# Side-chain swaps in a minibinder against an IS110-like transposase

The surface covered by this 93-residue minibinder combined helices and loops of its target, the transposase IS110-like N-terminal domain-containing protein of Bacteroides zoogleoformans. All structures and outcomes described here were computed, and none was measured in an experiment.

Target sequence, possibly a single domain of the protein: MIMAKKAKKIKTNKGIKLEVVNPNAAGIDVSSREMQVCVPEDRDGDNNRCFGTFTEDLHLISDWLKTCGITSVAMESTGVYWVQLYMRLEEDGFDVLLVNAKAIKNIGEKKTDKADAQWIMLLHSYGLLYNS

Starting binder sequence: NKKEQEQAKKDQKNLAEIFKKLSGAKNLEELNKKGEKVIKDIAKKYGLSEEETKELIESLKKSLKNLSKMIGIKRLIIIAAMLFLRAIRALQQ

Modelled complex:
Amino acid sequence: MIMAKKAKKIKTNKGIKLEVVNPNAAGIDVSSREMQVCVPEDRDGDNNRCFGTFTEDLHLISDWLKTCGITSVAMESTGVYWVQLYMRLEEDGFDVLLVNAKAIKNIGEKKTDKADAQWIMLLHSYGLLYNS
Amino acid sequence: NKKEQEQAKKDQKNLAEIFKKLSGAKNLEELNKKGEKVIKDIAKKYGLSEEETKELIESLKKSLKNLSKMIGIKRLIIIAAMLFLRAIRALQQ
Repeated sequence: MIMAKKAKKIKTNKGIKLEVVNPNAAGIDVSSREMQVCVPEDRDGDNNRCFGTFTEDLHLISDWLKTCGITSVAMESTGVYWVQLYMRLEEDGFDVLLVNAKAIKNIGEKKTDKADAQWIMLLHSYGLLYNS
Repeated sequence: NKKEQEQAKKDQKNLAEIFKKLSGAKNLEELNKKGEKVIKDIAKKYGLSEEETKELIESLKKSLKNLSKMIGIKRLIIIAAMLFLRAIRALQQ
């Protein structure tokens, strides 16, 4: 009786802590010419990289994400250029979240591909993105 | 469905109220102070203990400090507001 109440008290509020919930998260800003991929800073000293859009580049992205220990990826779904990367990453076992990053990226900051990929990664890391 | 629409209305209202309380912050120190007030309001509304409230305040300060190294104040305010909404959603369960 008393032990059951104590155990319930101990198991509180994981979602209420204002912390990272997806530590192995990456963010990807997609365009017609390039893929900007950001992983957490502790995974690689060069944690925010630009890749091409050819099939070989998709393979390089997947391999790098695996090397960095990434398991979950959020990417924007603007246009059609995300489709091949999405399919590659799903085949390779990543959890992939598609987001309408246009609304998110239009918020009051300098807009570079690096900054946008980082923003997507941070929002995903904190569990603040939902599949659209 | 009706339940999802009602929750979306609650979320929109809560987010707007939180953002209003935070939007005047010009730097990290001001955002931390405004954020502490929001946490205390949440704590009162949902009956959080003093210890739980302290943990939230320290969590906020730690997370905002780390984020401030990477993003500017405008994005920092937005992510803070979203984090508070996440906390409110968890407390409503």

The binder's third and fourth helices lay across two mostly nonpolar target patches, one around Ile16 and Leu18, the other formed by Ile107, Trp119, Leu122, Leu123, Tyr126 and Leu128. Each round altered the working design, meaning the best design so far, and was compared with it.

## Round 1: I73M

With I73M, the binder scored above the starting design. Neither isoleucine nor methionine at this helix 4 position kept a steady hold on the target, so the contacts did not explain the gain. Met73 was carried forward.

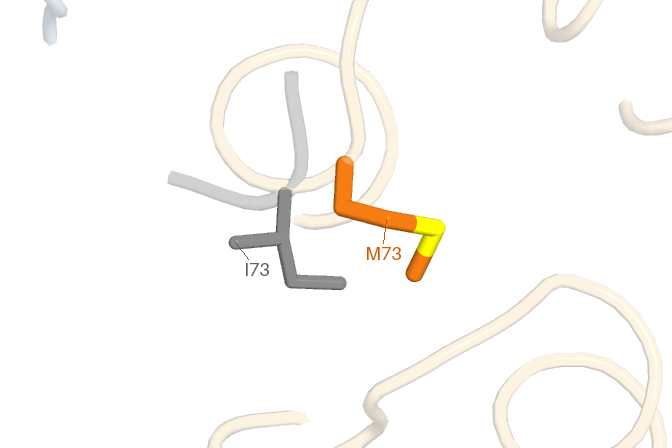
The I73M site, with the old side chain gray and the new one orange; target residues, blue in close-ups, are too distant to appear here. The close-ups each come from a single predicted structure, whose polar contacts are dashed; some don't hold up in repeat predictions, and the text doesn't count them.

## Round 2: M70L

M70L left the prediction about where it was. On helix 3, methionine and leucine each rested against target Leu122, suggesting that either nonpolar side chain could cover it. The working design kept Met70.

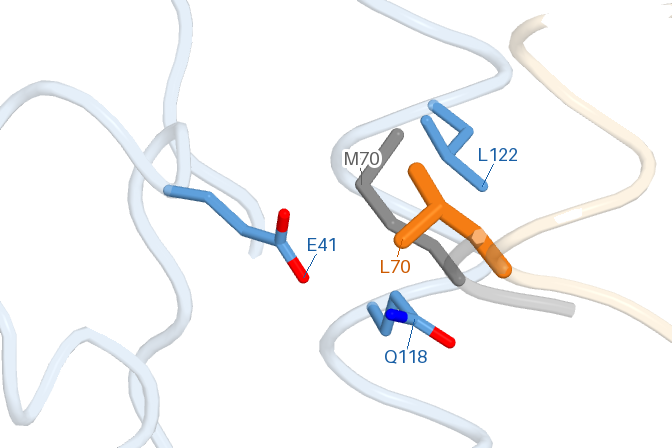
M70L beside target Glu41, Gln118 and Leu122.

## Round 3: E52Q/L56E

The helix 3 pair E52Q/L56E was predicted to bind far worse. Gln52 gave up the contact Glu52 had with target Ile10. Position 56 left target Leu18, and its new glutamate instead touched target Ile16 and hydrogen-bonded to the Lys17 backbone. Binder Leu83 and Ala90 also lost target Leu18 and Ile16, respectively. A charge in this nonpolar patch plausibly cost more than the hydrogen bond repaid, although neither swap was tested alone. Both were dropped.

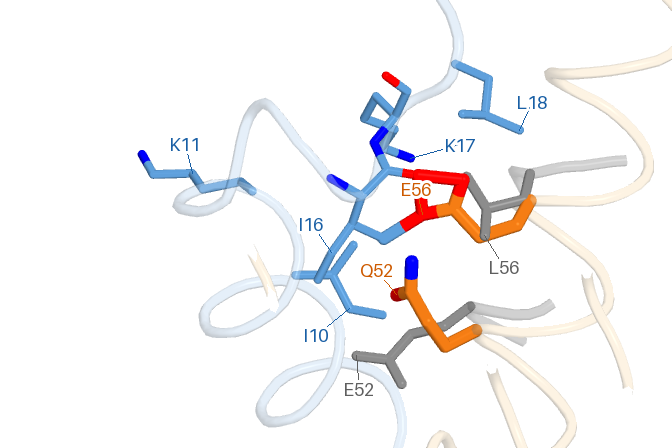
E52Q/L56E with target Ile10, Ile16, Lys17 and Leu18.

## Round 4: L60F/A90Y

L60F/A90Y scored about level with the working design and was not kept. Phe60 on helix 3 met target Leu18 as leucine had, while Tyr90 on helix 4 retained alanine's contacts with target Gly15 and Ile16. The rings apparently fitted without finding new partners.

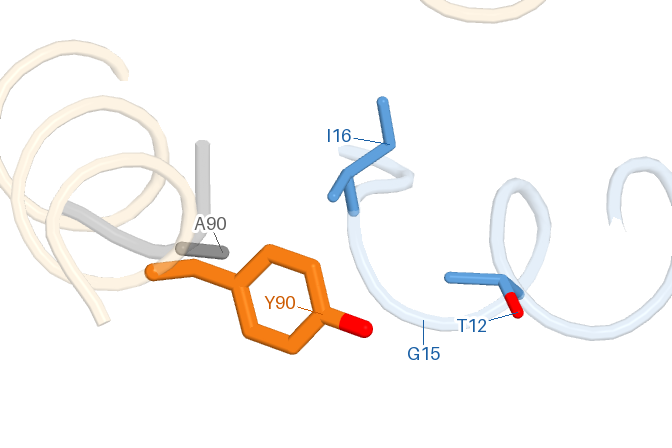
A90Y near target Thr12, Gly15 and Ile16.

## Round 5: L48E/R75H

L48E/R75H came out behind in the prediction and was discarded. In a binder loop, Leu48 had leaned on target Ile10, a nonpolar contact that glutamate did not hold. On helix 4, Arg75 had formed salt bridges with target Glu109 and Asp116 and a hydrogen bond to the Ala115 backbone. The shorter histidine lost these, touching only target Gly108 and Trp119. Elsewhere, binder Ile39 reached target Leu18 and binder Ile79 left target Leu128. Either swap could have caused the decline.

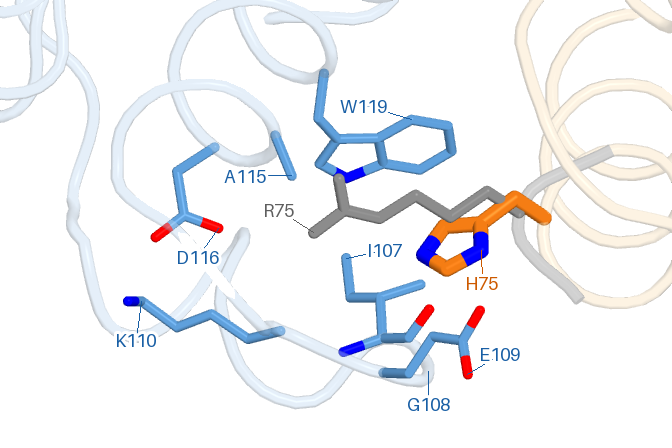
R75H among target Gly108, Glu109, Ala115, Asp116 and Trp119.

## Round 6: M70L/I78T

The M70L/I78T variant was expected to be a stronger binder and became the working design. Leu70 covered target Leu122 as methionine had. On helix 4, the smaller, more polar Thr78 kept target Ile107 but lost Trp119, while binder Arg75 and Ala90 stopped packing against target Glu109 and Ile16, respectively. Because M70L alone had been neutral, the gain probably depended on I78T, though these lost contacts offered no reason for it.

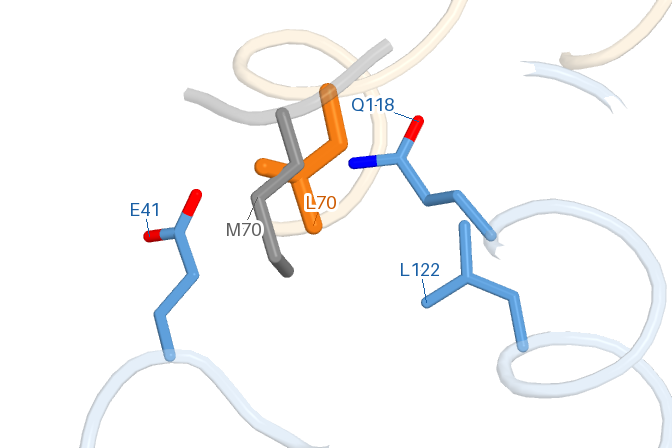
M70L with target Glu41, Gln118 and Leu122 nearby.

## Round 7: L67F

L67F scored far below the working design. On helix 3, phenylalanine still touched leucine's partners, target Leu122 and Tyr126, but binder Leu56, Ser63 and Phe84 lost their packing against target Lys17, Tyr126 and Leu18, respectively. A changed shape at this position may have shifted how the whole binder sat. Leu67 stayed.

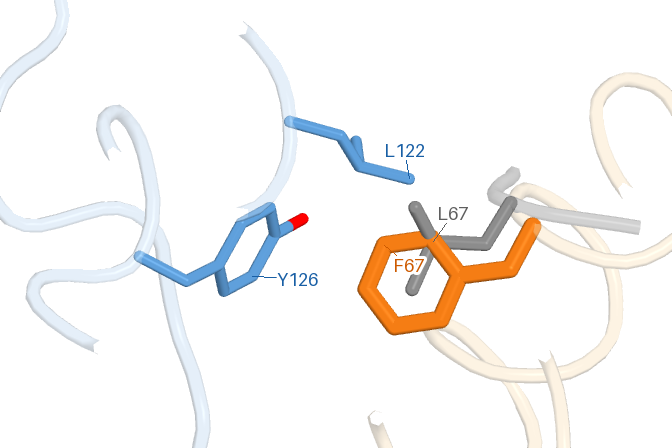
L67F next to target Leu122 and Tyr126.

## Round 8: L83Q/R86W

Far weaker binding was predicted for L83Q/R86W, both on helix 4. Arg86 had hydrogen-bonded to the target backbone at Gly15, Glu19 and Tyr126, whereas tryptophan only lay against target Leu128 and Tyr130. Gln83 kept target Leu18 and Leu128 and added a bond to the Leu18 backbone, but lost leucine's contact with Tyr126.

Binder Arg89 gained a hydrogen bond to target Tyr130, while helix 3 lost contacts with target Lys17 and Leu122. Removing arginine's hydrogen bonds and placing an amide among nonpolar groups were both plausible costs. Neither swap was kept.

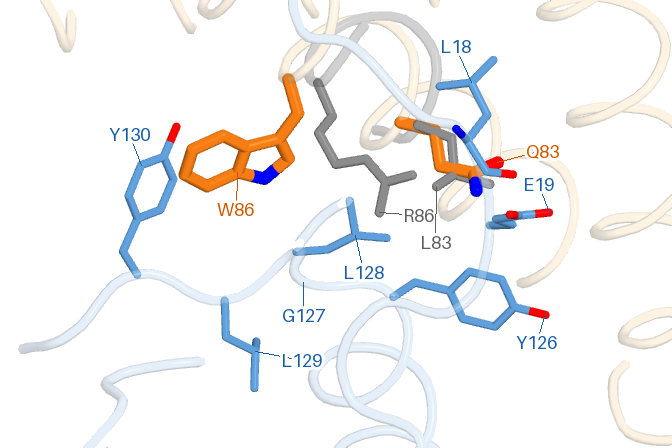
L83Q/R86W with target Leu18, Glu19, Tyr126, Leu128 and Tyr130.

## Round 9: I79Y/R86N

I79Y/R86N fell far behind in the prediction and was set aside. The binder could not be placed reliably, so its new contacts were unknown. Ile79 on helix 4 had nestled among target Trp119, Leu123 and Leu128, where tyrosine may have been too bulky. Asparagine may also have been too short to bridge the target backbone as Arg86 did.

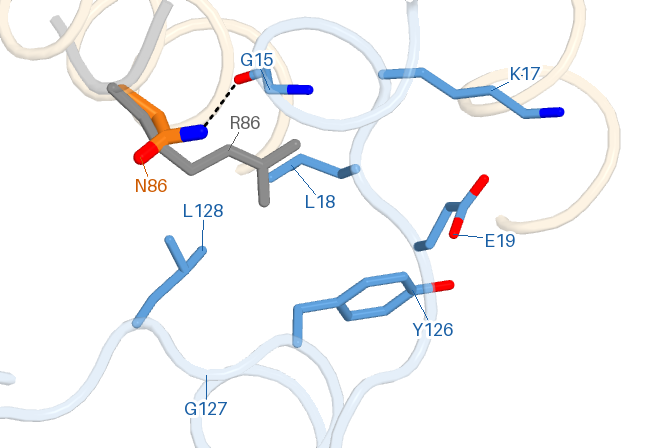
R86N with target Gly15, Lys17, Glu19, Tyr126 and Leu128.

## Round 10: L56I/A87L

L56I/A87L was predicted to bind better, and both swaps entered the working design. Ala87 on helix 4 had only grazed target Gly15, Ile16 and Leu18, whereas leucine packed against Ile16. Ile56 retained target Ile16 and Leu18 but released Lys17.

Binder Arg86 gained a hydrogen bond to the target Lys17 backbone as binder Ser59 lost one. Binder Arg75 lost a bond to the target Lys105 backbone, and binder Leu91 left target Ile16. Fuller nonpolar packing around Ile16 could explain the gain, but neither swap was isolated.

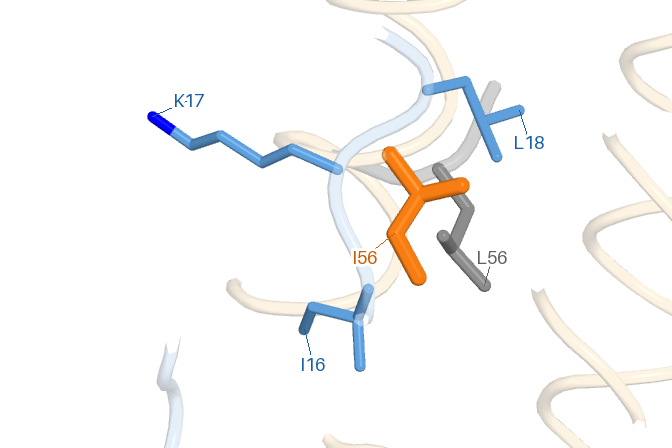
L56I alongside target Ile16, Lys17 and Leu18.

## Round 11: L70M

The reversal L70M scored about the same as the working design. Both side chains again covered target Leu122, supporting the view that the gain in round 6 came from position 78. Leu70 remained.

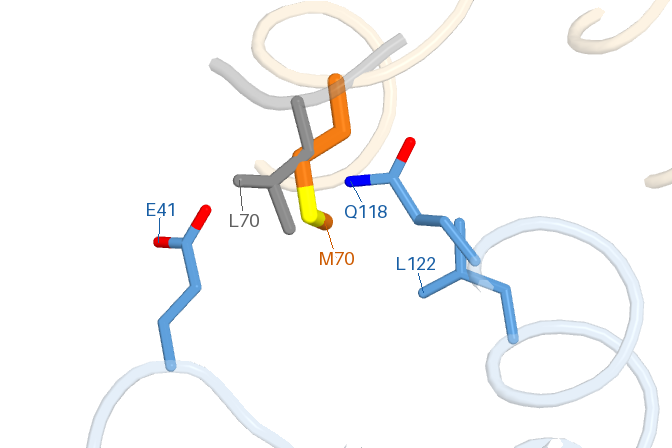
L70M near target Glu41, Gln118 and Leu122.

## Round 12: L60M/L91S

Predicted binding was essentially unchanged by L60M/L91S, which was not adopted. Met60 preserved the contact with target Leu18, as phenylalanine had earlier. Near the end of helix 4, Ser91 lost leucine's contact with target Ile10, suggesting that this peripheral contact contributed little.

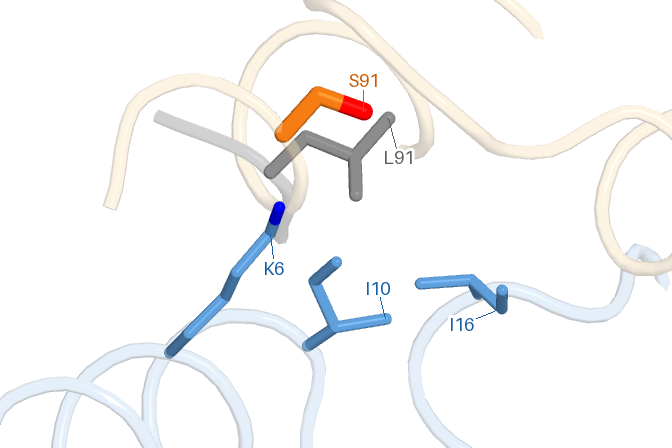
L91S with target Lys6, Ile10 and Ile16.

## Round 13: T78V

T78V came out roughly even in the prediction. Threonine by now touched both target Ile107 and Trp119, and the similarly sized valine did too. The hydroxyl therefore seemed unnecessary, though Thr78 stayed in the working design.

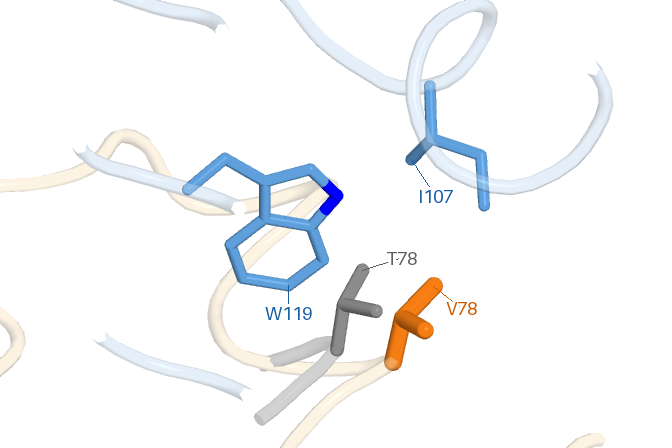
T78V beside target Ile107 and Trp119.

## Round 14: R75G/T78I

R75G/T78I was expected to bind about as well as the working design and was not retained. Ile78 kept target Ile107 and Trp119. Gly75 merely brushed target Trp119 and lacked arginine's salt bridge to Asp116 and hydrogen bond to the Ala115 backbone. Those polar links thus appeared dispensable. The contacts did not explain why restoring isoleucine in this pair failed to undo the gain of round 6.

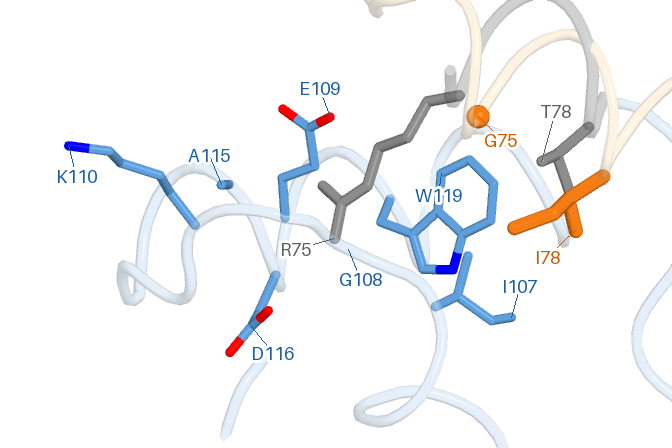
R75G/T78I among target Ile107, Ala115, Asp116 and Trp119.

## Round 15: R75S/A90P

R75S/A90P scored neither clearly above nor below the working design, which stayed as it was. Ser75 touched target Trp119 without arginine's polar links, and Pro90 lost alanine's faint contact with target Gly15. Binder Lys74 gained a backbone hydrogen bond to target Glu109, binder Arg89 met target Tyr130, and binder Ile79 left target Leu128. With Arg75 again replaceable, the decline in round 5 more likely reflected L48E or something particular to histidine.

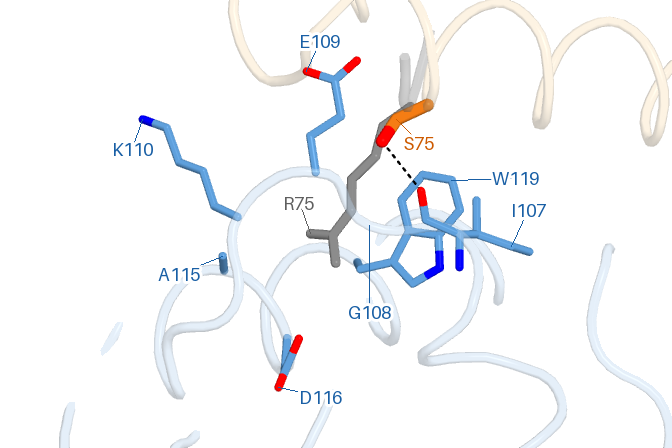
R75S with target Glu109, Ala115, Asp116 and Trp119.

## Round 16: L67I/L87I

L67I/L87I was expected to be a far weaker binder and was dropped. Ile67 held target Tyr126 but lost Leu122, while Ile87 kept target Ile16 and added Leu18. Along helix 3, binder Ile56, Ser59 and Ser63 lost packing against target Leu18, Lys17 and Tyr126, respectively. New contacts from binder Arg75 to the target Lys105 backbone and from binder Ala90 to target Gly15 did not compensate.

Isoleucine branches closer to the backbone than leucine and may have unseated the helix. The resemblance to round 7 pointed to position 67, without excluding position 87.

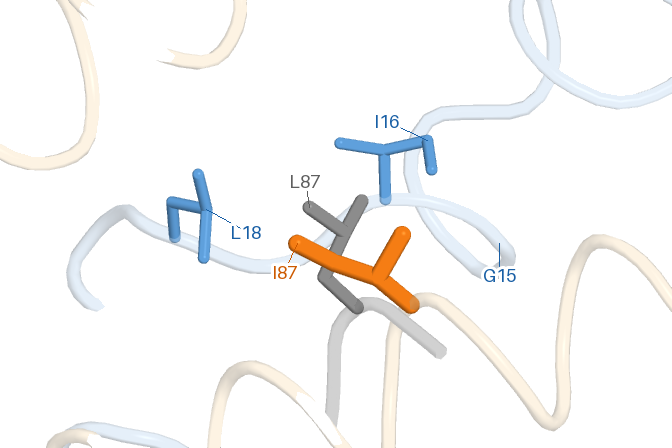
L87I next to target Gly15, Ile16 and Leu18.

## Round 17: L91Q

L91Q made no real difference to the prediction and was not kept. Glutamine traded leucine's contact with target Ile10 for a light touch on Ile16, which binder Glu52 now also reached. As with serine, a polar residue seemed acceptable at this edge.

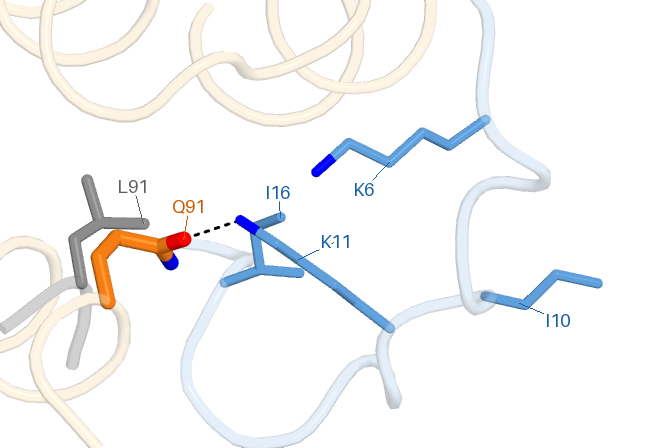
L91Q near target Lys6, Ile10, Lys11 and Ile16.

## The design carrying L56I/M70L/I73M/I78T/A87L

The best design overall emerged in round 10 and was predicted to bind far better than the starting design, with a confidently modelled interface.

Final binder sequence: NKKEQEQAKKDQKNLAEIFKKLSGAKNLEELNKKGEKVIKDIAKKYGLSEEETKEIIESLKKSLKNLSKLIGMKRLITIAAMLFLRLIRALQQ

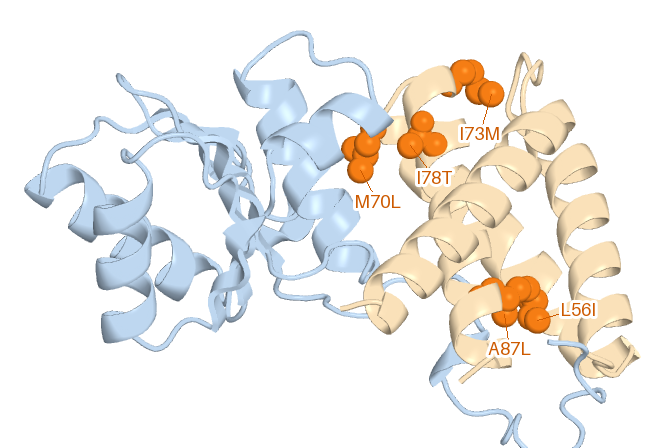
The whole final complex, with the target pale blue, the binder pale orange and side chains that differ from the start as orange spheres.

## What this target wants from a binder

The predictions favored nonpolar cover for target Ile16 and Leu18, supplied by binder Ile56, Leu60, Leu83, Phe84 and Leu87. Ile56 and Leu87 helped as a pair, and position 60 also accepted phenylalanine or methionine. Over target Trp119, Leu122, Leu123, Tyr126 and Leu128, the favored binder had leucine at 67, leucine or methionine at 70, and Ile79 beside the untested Met82. Binder Arg86 joined the two patches through hydrogen bonds to the target backbone. Small threonine or valine suited binder position 78, and methionine was favored at 73 despite having no steady contact.

The predictions argued against reshaping binder Leu67 or replacing Arg86, and against glutamate at 48 or 56, tyrosine at 79 and glutamine at 83, although only L67F among these was tested alone. Binder positions 75, 90 and 91 were more permissive, with histidine at 75 left in doubt. Overall, the modelled interface favored well-fitted aliphatic side chains around a backbone-binding arginine over new hydrogen bonds made at the expense of that packing.